User: The target is the plasmid maintenance system antidote protein: MSTSPTTTPDWERSRTSNREPDRSRGNEAERRPGEYLSTPGEILKEEFLEPLHISNYRLAKAIGVSETAVGEIVNGKRRISVAMAHRLGRALGTTPEFWMNLQRDWDVFTFDAATIGDITPLVNP

The starting nanobody, numbered sequentially along its chain, is: QLQLVESGGGLVQAGGSMRLSCAASRNVDPNLAGWHRQAPGKQRELVAKIISDKIVYADSVKGRFTISRDNTKNTVYLQMNSLKVEDTAVYYCAALDYDSPRIYWGQGTQVTVSS

This is the structural model for those sequences.
């Protein structure tokens, strides 16, 4: 495999290196599949493009975007926008919501809530 | 949470057949379901996958294995024919949860093919 890039965004680094997601990592094993949250780009690449033998170039042409945009999504450098979710859904036979839900889960999971200061609740749970 | 339970594994002679089942505890995303396998000391590899209206097989199993699903039973099947010793592995079912699209994996079922 090629060498890793040097300009990895924080959320991609949390997927690829040093942080365990809060979900189901209680039985982590180096060969246990699916025990942590995948990036939306990782799902696109590994669960769709690779098995279907679709290159980033072929996908980009099919959905009318640049190959760079597809590559950045696959490598975790770019979020899936609503427009992109519709394009991917049309091309790959999913709903747009499929991609938006992947992106939502990733964004919620990777957000460092400690950066938000104290907030007094306006309602009680 | 989504639970996947594989069944149907065991010991079989080379040339034999076996059918694996993967029962899901609730609806799974209809666009993705699949089988992977991992032999001792080897990396997990894809065996067969349903992607929307497409079915993909690893080259090593084409013509011998058939994946199918019964959405009314939330069950995915792998029919394995003409089994070879090299098919010996733990077989894992994988599927996406429809409501929270994460890949879920079963615990695996051992398939052992004896010569």
């Amino acid at each position: 495999m090629s060498t890793s890039p040097t300009t990895t965004p924080d959320w991609e680094r949390s997927r690829t290196s040093n942080r365990e997601p809060d979900r189901s990592r209680g039985n982590e094993a180096e060969r246990r599949p699916g025990e942590y949250l995948s990036t939306p780009g990782e799902i696109l690449k590994e669960e769709f493009l690779e098995p279907l033998h679709i290159s980033n170039y072929r996908l980009a042409k099919a959905i009318g975007v640049s190959e760079t945009a597809v590559g950045e999504i696959v490598n975790g450098k770019r979020r899936i926008s609503v427009a992109m979710a519709h394009r991917l859904g049309r091309a790959l036979g999913t709903t747009p919501e499929f991609w938006m839900n992947l992106q939502r889960d990733w964004d919620v999971f990777t957000f460092d809530a400690a950066t938000i200061g104290d907030i007094t609740p306006l309602v009680n749970p | 949470q989504l639970q996947l339970v594989e069944s149907g594994g065991g010991l079989v002679q080379a040339g034999g057949s076996m059918r694996l089942s993967c029962a899901a505890s609730r609806n799974v995303d209809p666009n993705l379901a699949g089988w992977h396998r991992q032999a001792p000391g080897k990396q997990r590899e894809l065996v067969a996958k349903i992607i929307s209206d497409k079915i993909v097989y690893a080259d090593s199993v084409k013509g011998r294995f058939t994946i199918s699903r019964d959405n009314t039973k939330n069950t995915v099947y792998l029919q394995m024919n003409s089994l070879k010793v090299e098919d010996t592995a733990v077989y894992y079912c994988a599927a996406l949860d429809y409501d929270s699209p994460r890949i879920y994996w079963g615990q695996g079922t051992q398939v052992t093919v004896s010569s």

Reply: All structures and binding effects here come from computed models of the complex, not from measurements.

User: What does L96D in the binder's CDR3 do?

Reply: The starting design has no reliable pose, so L96 has no contacts to assign. The variant underperforms in silico, and the start remains the current lead. D96 cannot be placed either, which leaves the result unexplained.

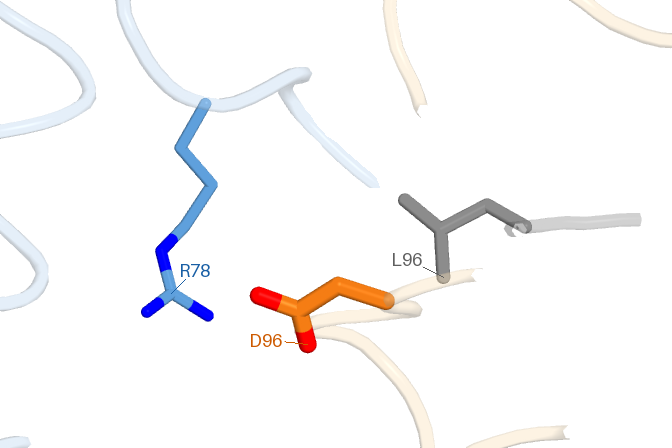
L96D is shown near target R78, with the old side chain in gray, the new one in orange and the target in blue. Throughout, dashed lines are the polar contacts of just the one model drawn; some don't hold up in repeat predictions, and the text doesn't count them.

User: What about S52N+P101A, in CDR2 and CDR3?

Reply: Neither old residue has known partners. The predicted effect is positive, and this variant becomes the current lead. A defined pose emerges, with N52 hydrogen bonding to the backbone of target L92 and G93, and A101 resting against the target's helical N101 and L102. Either replacement could be responsible, or both.

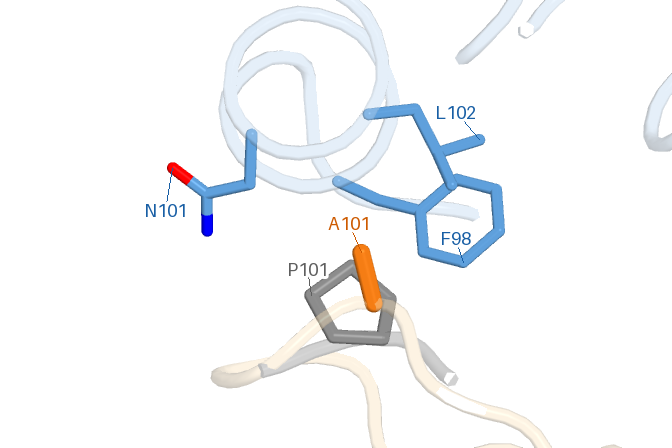
P101A is shown with target F98, N101 and L102.

User: How does Y98F in CDR3 compare?

Reply: Binder Y98 lies against target T94 and F98. The predicted effect is neutral, so tyrosine stays. The pose shifts and the phenylalanine finds no lasting partner, which suggests that this lead can manage without those contacts.

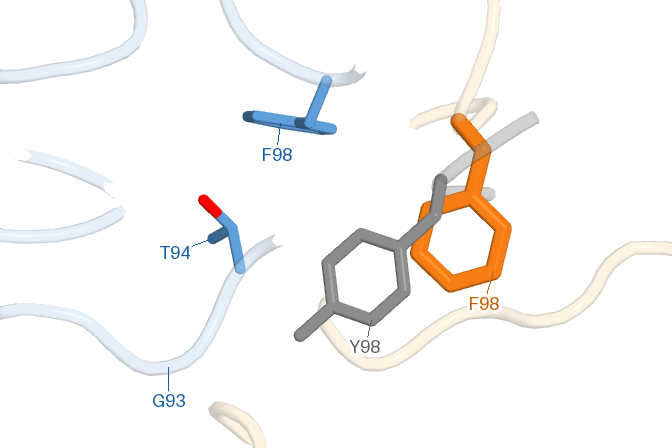
Binder Y98F is shown with target G93, T94 and F98.

User: And R102N, in the same loop?

Reply: R102 only grazes target L37. The variant underperforms in silico and cannot be placed reliably. So light a contact hardly explains that, although losing the positive charge may matter.

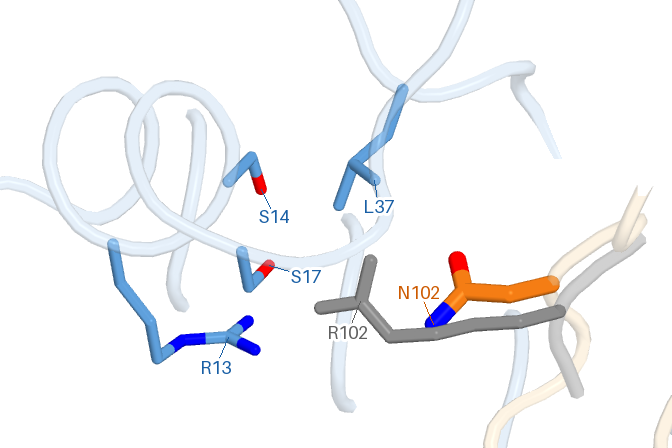
R102N is overlaid on the earlier pose near target R13, S14, S17 and L37.

User: What happens with N52Q in CDR2?

Reply: N52 hydrogen bonds to the backbone of target L92 and G93. Here the predicted effect is negative, and the pose becomes uncertain. Glutamine offers the same amide on a longer chain, so its reach may be less suited to this stretch of backbone.

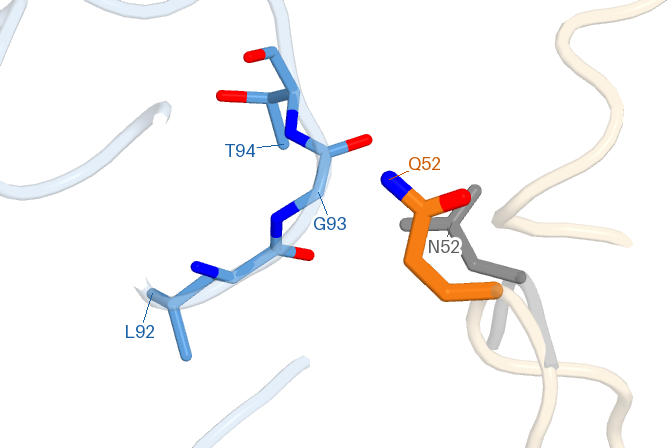
N52Q is overlaid on the earlier pose beside target L92, G93 and T94.

User: What does Y104W in CDR3 give?

Reply: Y104 has no consistent partner on the target. The variant is about level with the current lead in silico and is not kept. W104 also lacks a partner, though the pose moves and binder W105 meets target P33, apparently without net benefit.

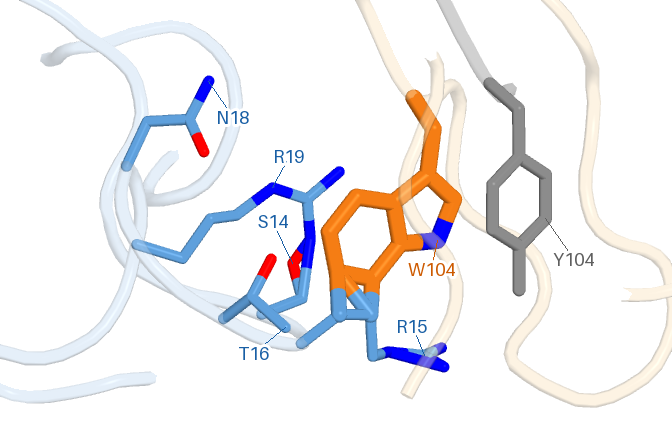
Y104W is shown with target S14, R15, T16, N18 and R19.

User: And L32K+Y104R?

Reply: L32, in CDR1, sits against target F48, while Y104 makes no lasting contact. The pair underperforms in silico, leaving no dependable pose. A long, charged side chain may be unwelcome beside the nonpolar F48, but the two replacements cannot be separated.

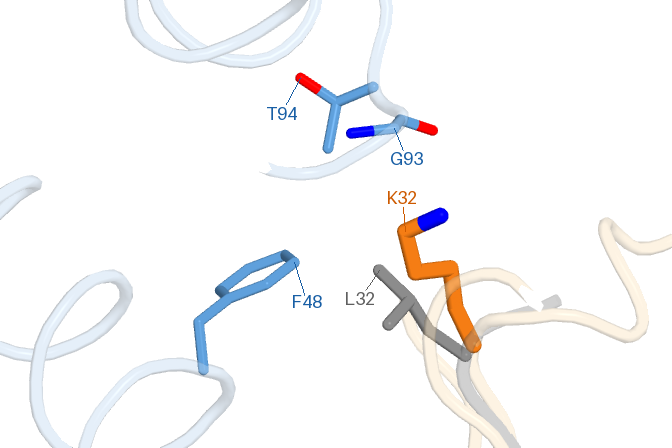
L32K is overlaid on the earlier pose near target F48, G93 and T94.

User: How about K49F+D99L?

Reply: K49, in CDR2, forms a salt bridge with target E47 and hydrogen bonds to its backbone. D99, in CDR3, has a backbone hydrogen bond to target N101. The predicted effect is strongly negative, with no trustworthy pose. Phenylalanine cannot reproduce lysine's polar interactions, a plausible cause, though D99L may contribute.

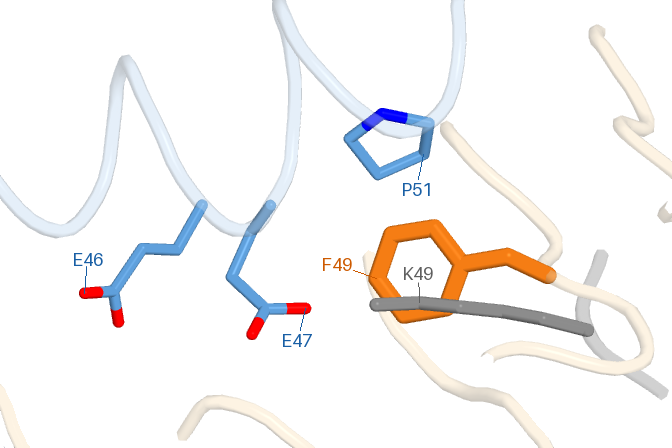
K49F is shown with target E46, E47 and P51.

User: What about K49R alone?

Reply: The same lysine contacts with target E47 are at stake. This variant underperforms in silico, and its placement is unresolved. Since arginine keeps the charge, the site seems to favor lysine's size and shape as well.

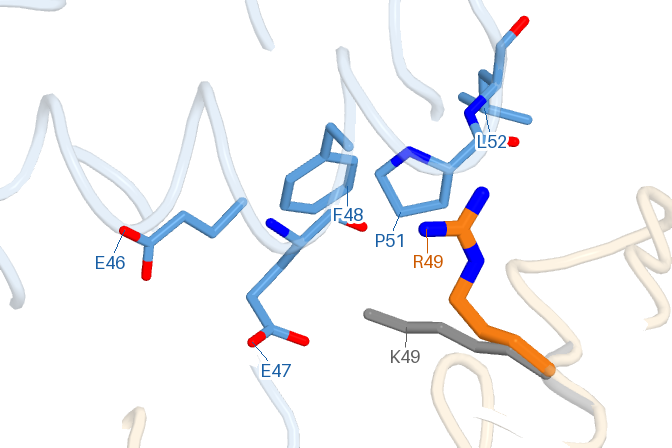
K49R is overlaid on the earlier pose with target E46, E47, F48, P51 and L52.

User: What does I103R in CDR3 do?

Reply: I103 leans on target E47. The variant outperforms the current lead in silico and takes its place. In an adjusted pose, R103 forms salt bridges with target E46 and E47, hydrogen bonds to S38, and lies along I43 and E47. The gain probably comes from giving this acidic helix surface a complementary charge where it previously met only hydrocarbon.

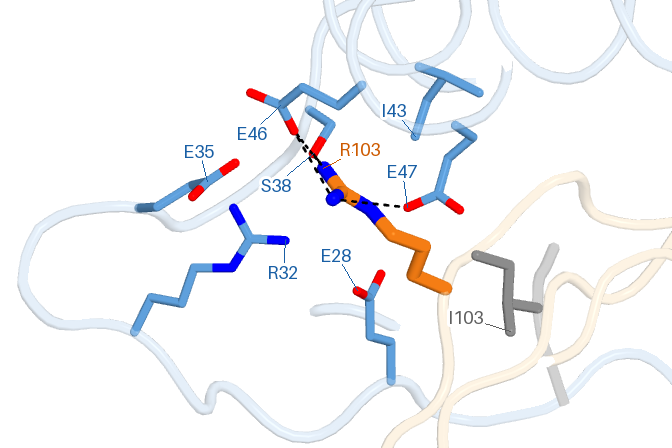
I103R is shown with target residues including S38, I43, E46 and E47.

User: And R103D+Y104H?

Reply: R103 engages target S38, I43, E46 and E47, and Y104 now touches target E28. The pair underperforms badly in silico, and no clear pose remains. Aspartate would likely be repelled by the glutamates that arginine pairs with, although the histidine's share is unknown.

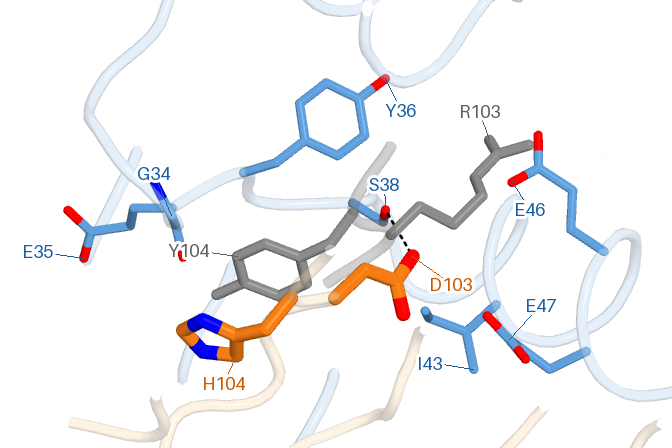
R103D+Y104H is shown with target residues including E35, S38, E46 and E47.

User: How does L32N in CDR1 fare?

Reply: L32 still rests against target F48. The predicted effect is strongly positive, making this the current lead. N32 only brushes target E47 and F48, but the pose shifts: binder L96 and Y98 gain contact with F48, and A101 with target N101. The benefit may be indirect, with a compact, neutral residue leaving CDR3 room to close around F48.

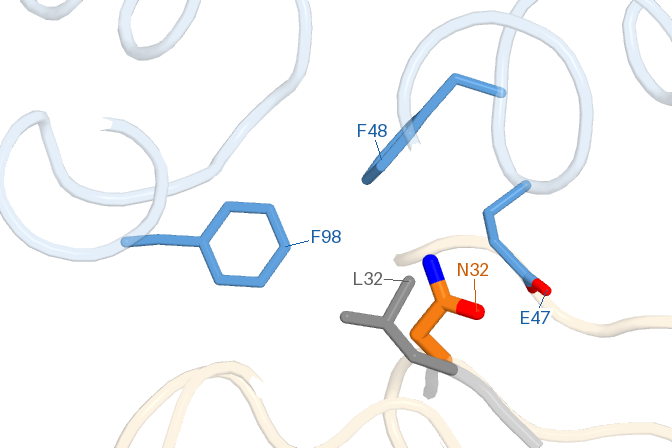
L32N is shown with target E47, F48 and F98.

User: What about K54W in CDR2?

Reply: K54 lies against target L52. The replacement underperforms in silico. Tryptophan touches the same leucine in a shifted pose, so the contacts offer no clear explanation.

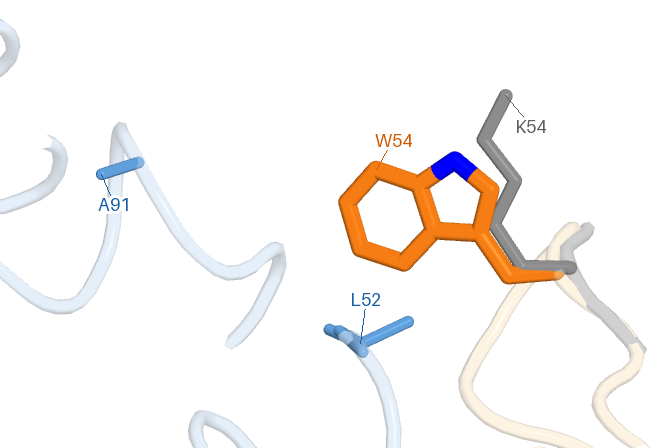
K54W is shown with target L52 and A91.

User: What happens with R103Q?

Reply: R103 pairs with target E46 and E47 and hydrogen bonds to S38. The predicted effect is large and negative. The binder adopts another pose, where Q103 touches target Y36 and L37 and hydrogen bonds to the backbone of L37 and S38. Hydrogen bonding alone apparently cannot stand in for positive charge here.

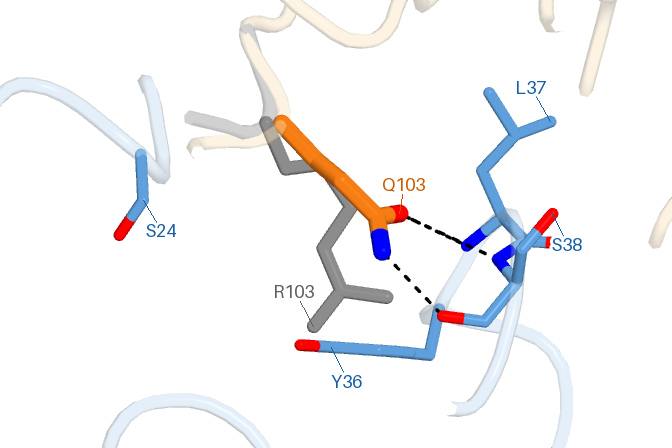
R103Q is shown with target S24, Y36, L37 and S38.

User: And Y98F+D99N?

Reply: Binder Y98 now nestles against target F48, T94 and F98, while D99 just skims target N101. This variant underperforms by a wide margin in silico. N99 makes a backbone hydrogen bond to N101, but the pose moves, the new phenylalanine has no stable partner, and binder L96 loses target I43. Y98F alone is neutral in an earlier lead, so the cause could be D99N, a greater reliance on tyrosine in this lead, or both.

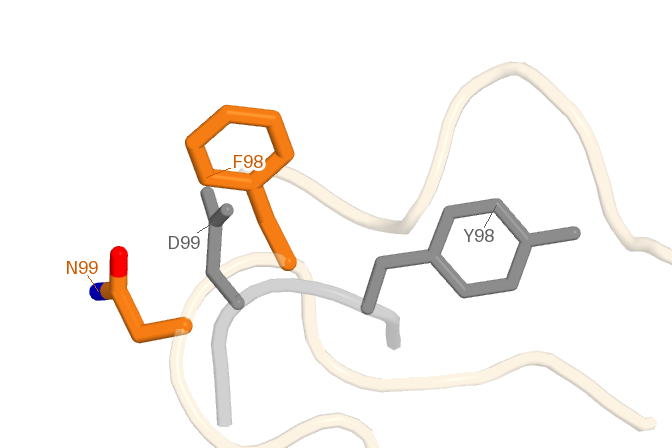
The binder's Y98F+D99N is shown, with no target residue near enough to draw.

User: What does I51P in CDR2 do?

Reply: I51 covers target F48, P51 and L52, a nonpolar helical patch. The predicted effect is sharply negative. In the shifted pose, proline keeps only L52, binder N52 loses its hydrogen bonds to target L92 and G93, and K54 leaves target L52. Proline restricts the backbone and lacks an amide hydrogen, so it probably distorts CDR2 and displaces its neighbors.

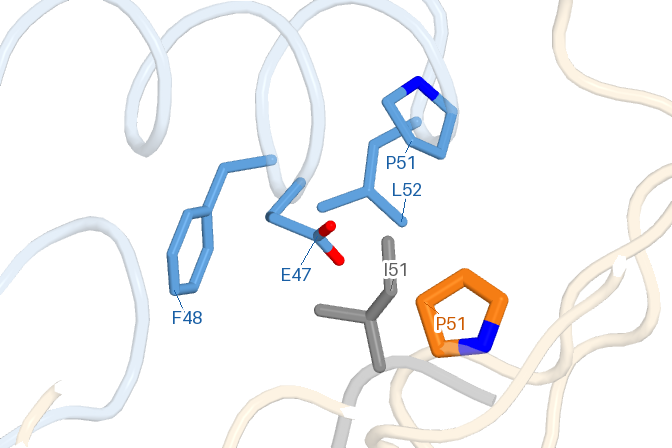
Binder I51P is shown with target E47, F48, P51 and L52.

User: How about N32R?

Reply: N32 makes only glancing contact with target E47 and F48. The variant underperforms heavily in silico. R32 reaches target F48 and F98 and hydrogen bonds to the backbone of G93, but in a different pose. Arginine may take space that CDR3 otherwise uses, so closer contact at one residue need not help the whole interface.

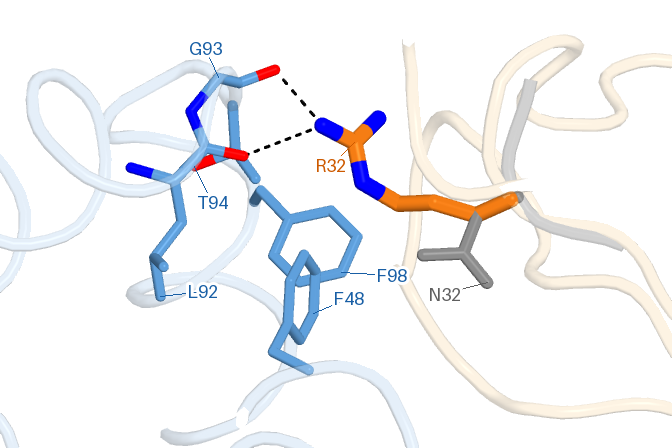
N32R is shown with target F48, L92, G93, T94 and F98.

User: And N52Q+Y98H?

Reply: N52 bonds to the backbone of target L92 and G93, and Y98 contacts target F48, T94 and F98. Together, their replacements have a negative predicted effect. Q52 touches target F48 and G93 but keeps only the hydrogen bond to G93, and H98 has no steady partner. As the pose shifts, binder D99 gains a backbone hydrogen bond to target N101 and R102 meets L37, while binder V56 loses target P51 and L96 loses I43 and F48. The lost nonpolar contacts may outweigh the gains. N52Q alone also underperforms in an earlier lead, but the role of Y98H is not isolated.

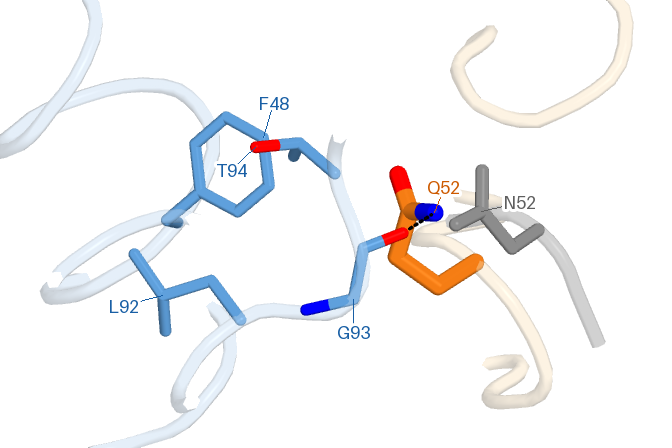
N52Q is shown with target F48, L92, G93 and T94.

User: Which design comes out best overall?

Reply: The variant carrying L32N+S52N+P101A+I103R far outperforms the start in silico and has a confidently predicted interface. Its sequence is: QLQLVESGGGLVQAGGSMRLSCAASRNVDPNNAGWHRQAPGKQRELVAKIINDKIVYADSVKGRFTISRDNTKNTVYLQMNSLKVEDTAVYYCAALDYDSARRYWGQGTQVTVSS

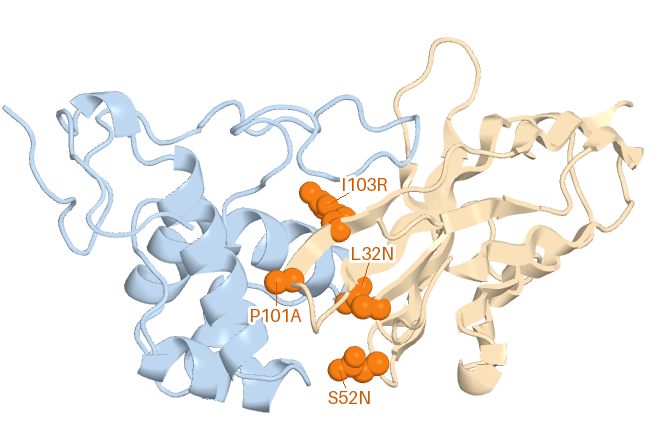
The final complex shows the target in pale blue and the binder in pale orange, with side chains that differ from the start as orange spheres.

User: What does this target want from a binder?

Reply: The predictions favor nonpolar coverage around target F48, with positive charges facing the nearby glutamates. Binder I51, supported by L46, V56 and K54, covers the patch of target F48, P51 and L52. From CDR3, leucine at 96 and tyrosine at 98 meet target F48 and F98, while a small alanine at 101 fits against target F98, N101 and L102.

For charge, the models favor lysine at binder position 49 against target E47, arginine at 103 against E46 and E47, and arginine at 102 against E30. Asparagine suits position 52, where it bonds to the backbone of target L92 and G93, and position 32, where it seems to leave room for CDR3.

The predictions argue against neutral or acidic residues at 103, long cationic ones at 32, proline at 51, aspartate at 96 and tryptophan at 54. Even the conservative K49R and N52Q are disfavored, which suggests that these sites need a matching side-chain length as well as matching chemistry.